The target is a bacterial cupin.

Target sequence: MQPLDDTERLVVNHKDGRYEPFALDGKEEAGQTVLQLDDAMPLGTGFHIYRMAPGAVTTAHEHPTGEHFYVIDGDLQDHDGYEYKAGDLVYLKPGSVHNSTTREGCTLVVFLEAAENTL

Starting minibinder sequence: GELSEKLKKLALEQGEKNGFADVAVAVVEGASKEEVRAALKKSGKTLNEVLAVIAASELSLDEKKELQKKFAKAAGLPASDEFLDFFIKVHQ

Here is the predicted structure of the unmutated complex.
Amino acid sequence: MQPLDDTERLVVNHKDGRYEPFALDGKEEAGQTVLQLDDAMPLGTGFHIYRMAPGAVTTAHEHPTGEHFYVIDGDLQDHDGYEYKAGDLVYLKPGSVHNSTTREGCTLVVFLEAAENTL
Amino acid sequence: GELSEKLKKLALEQGEKNGFADVAVAVVEGASKEEVRAALKKSGKTLNEVLAVIAASELSLDEKKELQKKFAKAAGLPASDEFLDFFIKVHQ
């Protein structure tokens, strides 16, 4: 059994990786940054770490391929009043539309197949 | 519920003043969410940008929330009071 090649293993750590400002359609999302796992994928797609600063609000958006996320820490609330908490594992099914905010900031693991559509 | 004549006037004034007049007209006239979203795209503003302009306005808190509820609902994203309270706080 062969050991993994350095090119076969991609690893980032949410505590010490280099976060980049997130932008969609050329518009930067205030207080939102991404630690991308796979540089071959568009920023904010595939598995990535998503960080929101306190008071950040996502742009209202649709997930055409759905969204999976896990709340590593912090708080997150959706437009409809649903409150996520650290430790939640979440699946928003394809076609879901939401807008989210955080009061104290949060860090998420996110998986998206395709980029979200801005409303 | 039916948007009051005062709220319709405020919606149109905000739209005219801040570059989303066609969106405001679509909302006031009860256009479909697809038509409202098309107007947003044509205006070059996102729903959040429209809500943020309202949040930063000189309207009363109650007027801001009623207007934001109408725009958000018209775009197909009805928002809770709790969400809008916080949205206004962080955009003032």

All structures and binding effects described here were computed, and none were measured.

After the first round changed the binder's loop residue Ser80 to Thr, predicted affinity was higher than in the starting design. Thr kept the backbone-to-backbone hydrogen bond with target His79 and the packing against target Asp80, but lost a side-chain bond to the His79 backbone. The contacts do not explain the gain, though a branched side chain may steady the loop. This became the best design so far, the base and comparison for what followed.

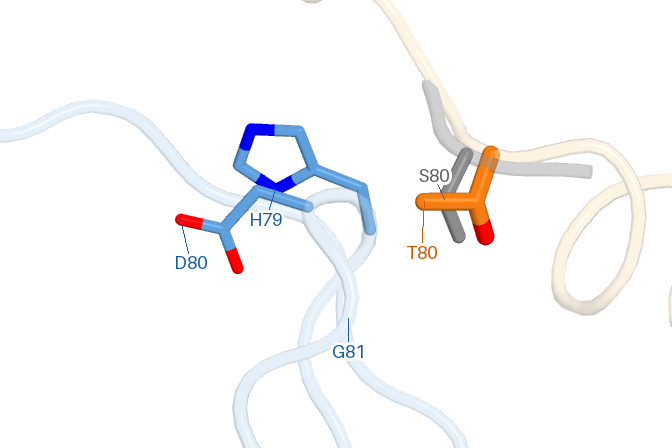
Ser80 to Thr beside target His79 and Asp80, with the old side chain gray, the new one orange and target residues blue. Each close-up shows one of several predicted models, with close polar atoms joined by dashes; the discussion ignores those that don't recur across predictions.

Once round two changed Ala79 to Pro, Phe83 to Trp and Val90 to Gln, the modelled interaction was strengthened. The larger ring of Trp83, on the binder's last helix, kept the contacts with target His79, Asn99 and Thr101 and also reached Val57. Gln90 settled against target Gly55, which Val had only grazed, while the binder's Pro79 remained peripheral. No single change could take the credit, and all three were carried forward.

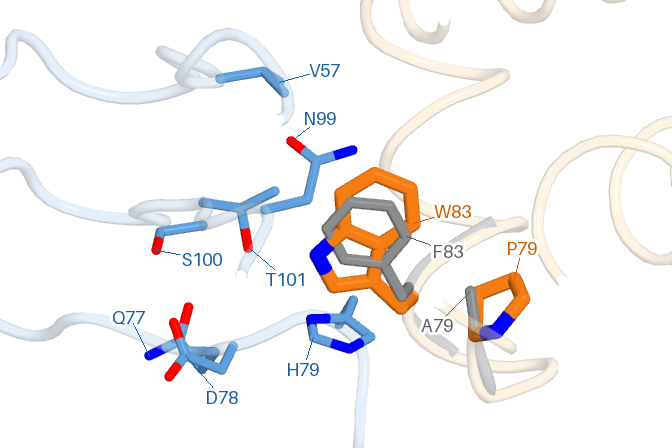
Phe83 to Trp and Ala79 to Pro, with target Val57, His79, Asn99 and Thr101.

Predicted affinity for round three's variant, with Arg37 to Met, Leu77 to Asp and Glu82 to Gln, went down sharply. No reliable complex emerged. The binder's Leu77 had nestled from a loop against target His79, Val97, His98 and Leu119. Burying a carboxylate there would probably be costly, although removing Arg37, which lay against target Leu119, may also have mattered.

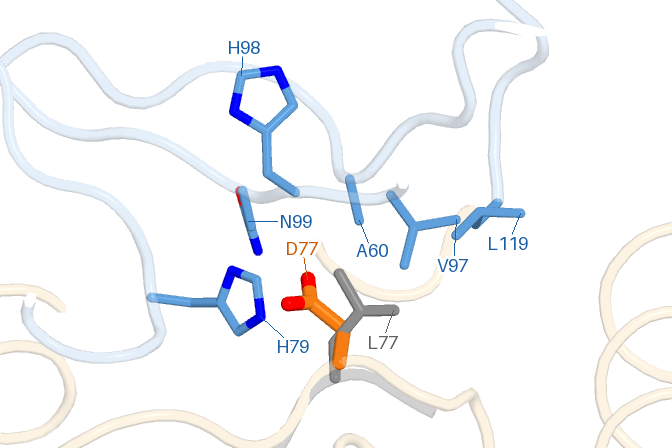
Leu77 to Asp, overlaid on the earlier pose near target His79, Val97 and His98.

After Leu77 to Phe and Phe87 to Tyr in round four, expected affinity was far lower, and the binder could not be placed with confidence. A rigid ring may be too bulky for the leucine's site, or the added hydroxyl may disturb the greasy contact between the binder's Phe87 and target Val57.

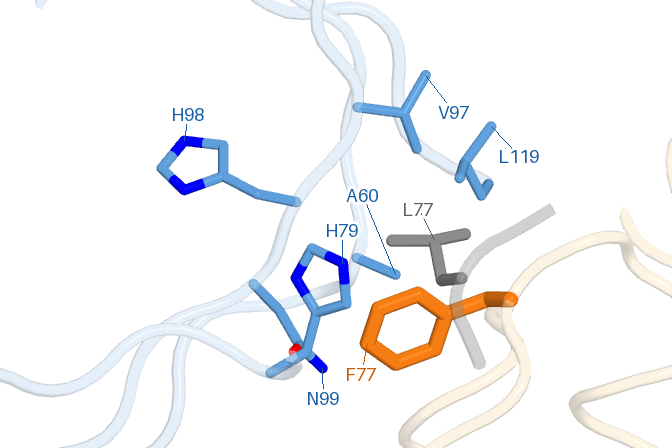
Leu77 to Phe near target His79, Val97 and His98.

Once round five changed Trp83 to Gly alone, the predicted interaction was severely undermined. The ring had covered target Val57, His79, Asn99 and Thr101, whereas glycine only brushed His79. Losing that buried surface was the likely cause, perhaps compounded by glycine's tendency to loosen helices.

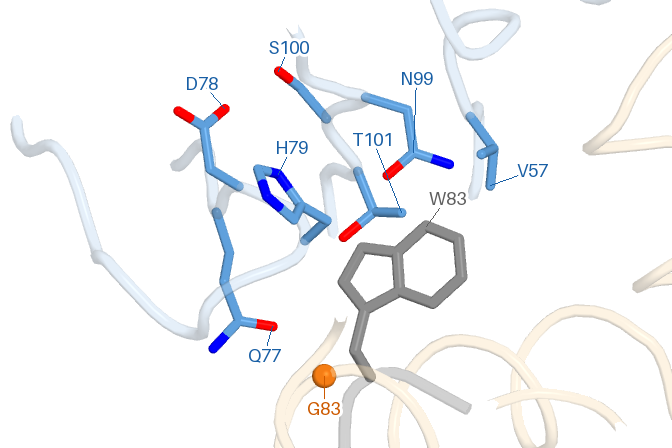
Trp83 to Gly with target Val57, His79, Asn99 and Thr101.

Predicted affinity for the Trp83 to Phe variant of round six stayed about the same. Phe no longer reached target Val57 but still covered His79, Asn99 and Thr101. Either aromatic ring apparently served in this setting, so Trp alone was unlikely to explain round two. Trp was retained.

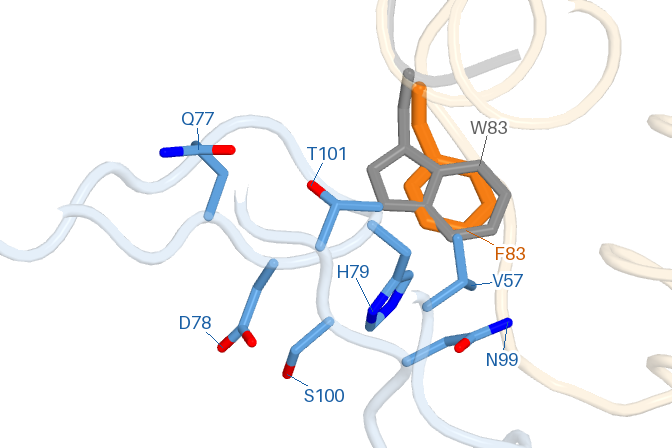
Trp83 to Phe with target Val57, His79, Asn99 and Thr101.

After round seven combined Asn48 to His, Phe86 to Ile and Gln90 to Glu, computed affinity was much lower, with no dependable pose. The binder's helical Asn48 had hydrogen-bonded to target Asn99 and the Thr58 backbone, an arrangement a bulkier ring might not reproduce. Its Phe86 had spread across target Gly55, Thr101, Thr102 and Arg103. Either loss, or the new charge beside Gly55, could have been responsible.

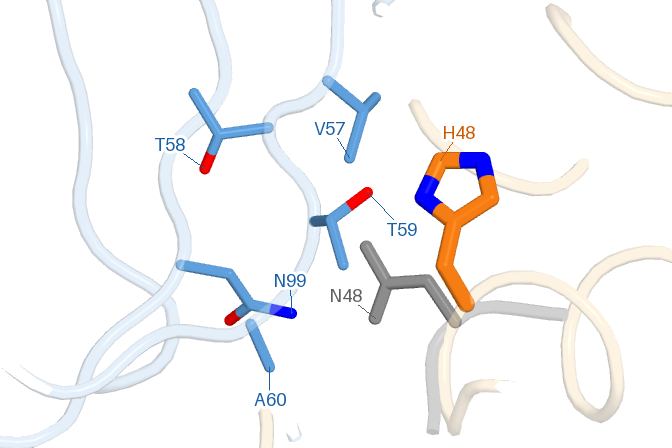
Asn48 to His near target Thr58, Thr59 and Asn99.

Once round eight introduced Leu47 to Tyr, Glu49 to Asp and Phe86 to Leu, the modelled interaction was greatly weakened. Tyr47 preserved the backbone bond to target Leu119, and Asp49 preserved the salt bridge to target Lys27. Leu86, however, lost touch with target Gly55 and Thr102, making the missing flat ring a plausible but unproven cause.

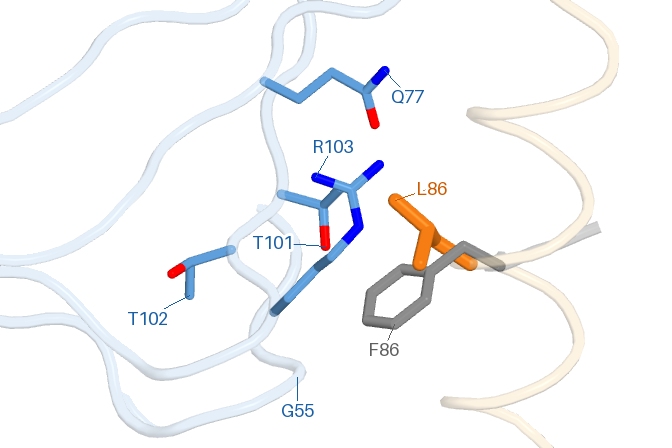
Phe86 to Leu with target Gly55, Thr101, Thr102 and Arg103.

Predicted affinity for round nine's variant, Glu49 to Asp with Ala75 to Gln, went up. The shorter acid still paired with target Lys27, possibly with less flexibility to give up on binding. Gln75, on a binder helix, lightly touched target Leu119 where Ala had made no steady contact. These small differences did not settle which change helped. Both joined the best design so far.

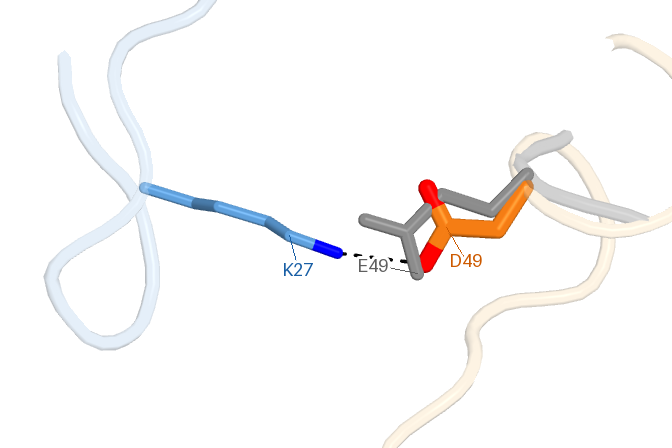
Glu49 to Asp beside target Lys27.

After Leu47 to Ile, Pro78 to Glu and Gln90 to Ala in round ten, predicted affinity was far lower. Ile47 kept the backbone bond but packed against target Leu119 instead of Ala60, and Ala90 only skimmed target Gly55 and Val57, where Gln had rested. Glu78 made little contact, though it put a negative charge near target Asp80. Any of these might have hurt.

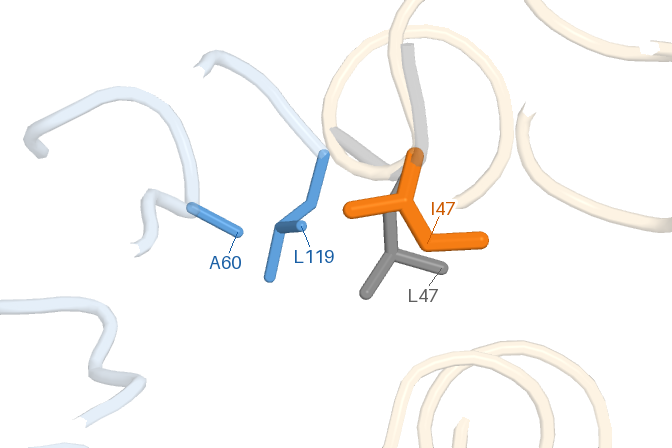
Leu47 to Ile with target Ala60 and Leu119.

Once round eleven paired Trp83 to Phe with Gln90 to Val, the computed interaction was badly undermined. In the best design so far, Trp83 also hydrogen-bonded to target Thr101, which Phe cannot do. Both new residues lost contact with target Val57. Since Phe had been tolerated beside Gln90 earlier, the two binder positions may share the job of covering that valine.

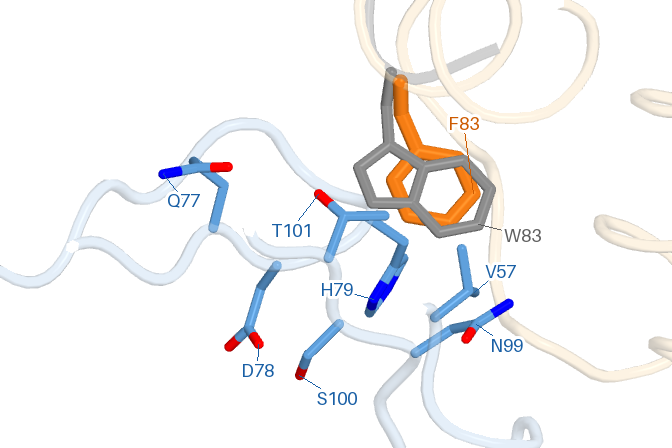
Trp83 to Phe with target Val57, His79, Asn99 and Thr101.

Predicted affinity for the round twelve variant, Arg37 to Ile, Asn48 to Met and Trp83 to Gln, went down steeply, leaving no trustworthy complex. Ile could not supply the salt bridge that Arg37 now made with target Glu62, Met lacked the hydrogen-bonding amide of Asn48, and Gln offered no broad ring. The damage could not be apportioned.

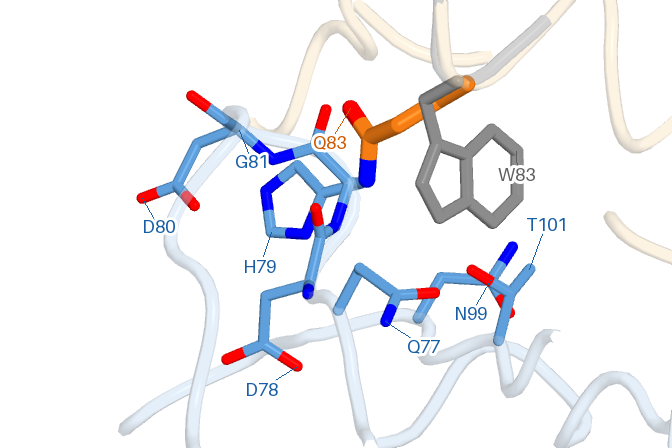
Trp83 to Gln, overlaid on the earlier pose near target His79, Asn99 and Thr101.

After Gly76 to Asp and Glu82 to Arg in round thirteen, expected affinity was much lower, and no convincing pose was found. The old contacts explain little, since the binder's Gly76 merely grazed target Val97 and its Glu82 had no steady partner. The loop may need glycine's backbone freedom, or the new arginine may have been repelled by target Arg103.

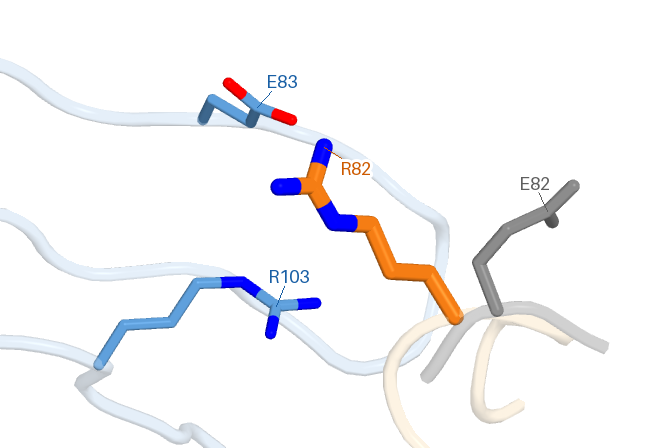
Glu82 to Arg, overlaid on the earlier pose near target Glu83 and Arg103.

Once round fourteen changed Trp83 to Ile and Gln90 to Asn, the predicted interaction was greatly weakened, with no reliable placement. Ile is hydrophobic but lacks a flat face to lay across target His79, Asn99 and Thr101, and the shorter Asn might fall short of target Gly55 and Val57.

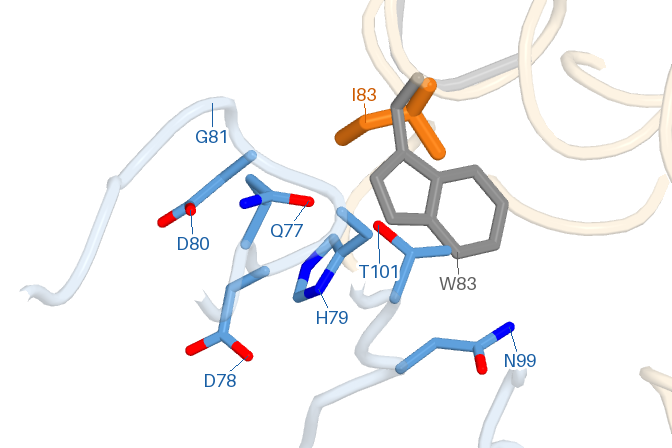
Trp83 to Ile, overlaid on the earlier pose near target His79, Asn99 and Thr101.

Predicted affinity for round fifteen's variant, Leu47 to Val with Pro79 to Leu, went down sharply. Yet Val47 kept its contact with target Ala60 and its backbone bond to Leu119, and the binder's Leu79 gained packing against target His79. The contacts offered no clear explanation. Valine's poor fit to helices or the loss of proline's rigidity might have contributed.

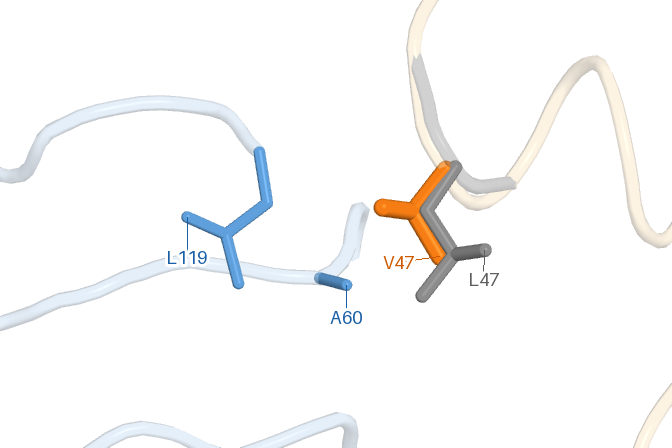
Leu47 to Val with target Ala60 and Leu119.

After round sixteen brought Leu47 to Ile, Gln75 to Leu and Trp83 to Asp, modelled affinity was far lower, and the binder found no confident position. Replacing the ring with a small acid near target Asp78 and Asp80 was the likeliest problem, although the other changes, both beside target Leu119, could not be excluded.

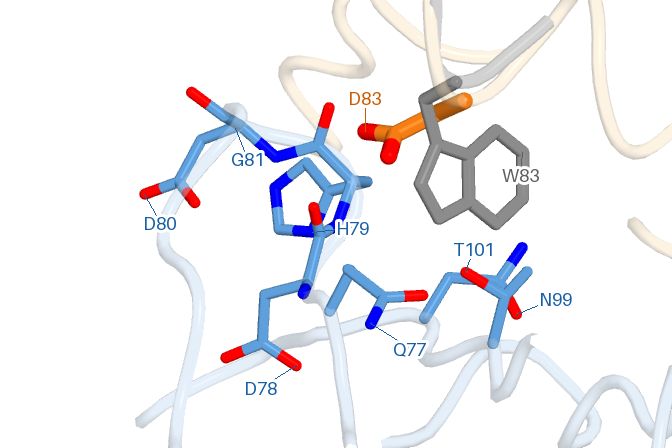
Trp83 to Asp, overlaid on the earlier pose near target Asp78, His79 and Asp80.

Once round seventeen changed Phe87 to Leu alone, the predicted interaction was severely undermined. The helical Phe had pressed against target Val57, which Leu scarcely reached. New hydrogen bonds from the binder's Asn48 and Gln90 to the target backbone did not compensate, suggesting that close nonpolar coverage of Val57 mattered more.

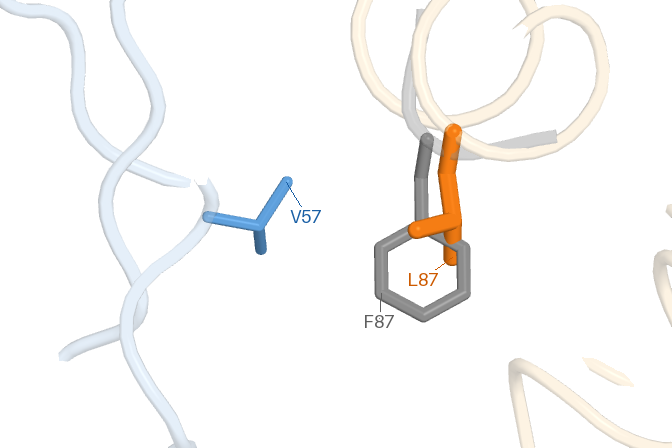
Phe87 to Leu beside target Val57.

Predicted affinity for the round eighteen variant, Val50 to Ile with Trp83 to Phe, went down. Neither side chain at binder position 50 touched the target steadily, while Phe83 gave up the contact with target Val57 and the bond to Thr101. Trp may have mattered more than in round six, or Ile may have disturbed the binder's own packing.

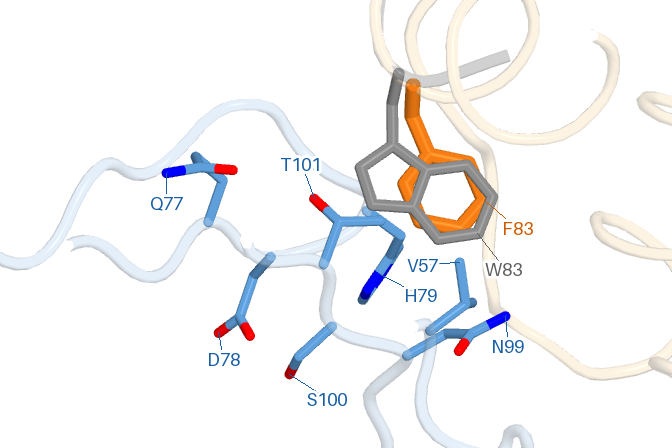
Trp83 to Phe with target Val57, His79, Asn99 and Thr101.

The best design overall came from round nine and carried Glu49 to Asp, Ala75 to Gln, Ala79 to Pro, Ser80 to Thr, Phe83 to Trp and Val90 to Gln. It was predicted to bind far better than the start, with a confidently modelled interface.

Final sequence: GELSEKLKKLALEQGEKNGFADVAVAVVEGASKEEVRAALKKSGKTLNDVLAVIAASELSLDEKKELQKKFAKAQGLPPTDEWLDFFIKQHQ

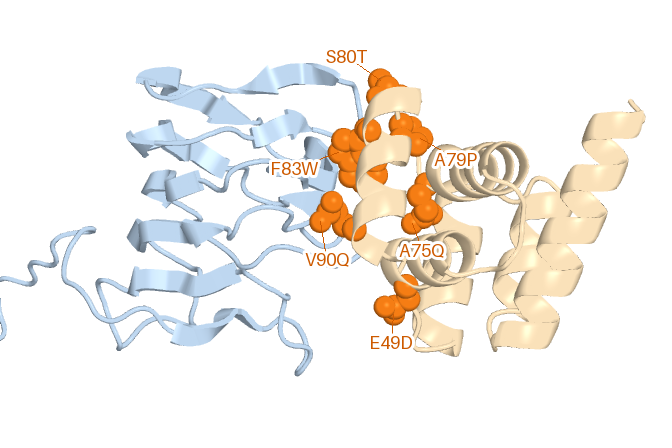
The whole final complex, with the target pale blue, the binder pale orange and side chains that differ from the start as orange spheres.

Against this target, the predictions favor an aromatic face on the binder's last helix. The clearest evidence supports Trp, or in some settings Phe, at position 83 over target His79, Asn99 and Thr101, and Phe at 87 against target Val57. They also favor Thr at binder position 80, whose backbone pairs with target His79.

With less certainty, because these changes came in groups, they favor Phe86 and Gln90 around target Gly55, Leu77 against target Val97 and His98, and Leu47 beside target Ala60. The preferred polar anchors were the binder's Asn48 bonding to target Thr58 and Asn99, Asp49 facing target Lys27, and Arg37 facing target Glu62. The predictions argue against shrinking the aromatic rings to non-aromatic side chains, and more tentatively against putting acids into the packed sites or disturbing the binder's loop from Gly76 to Pro79.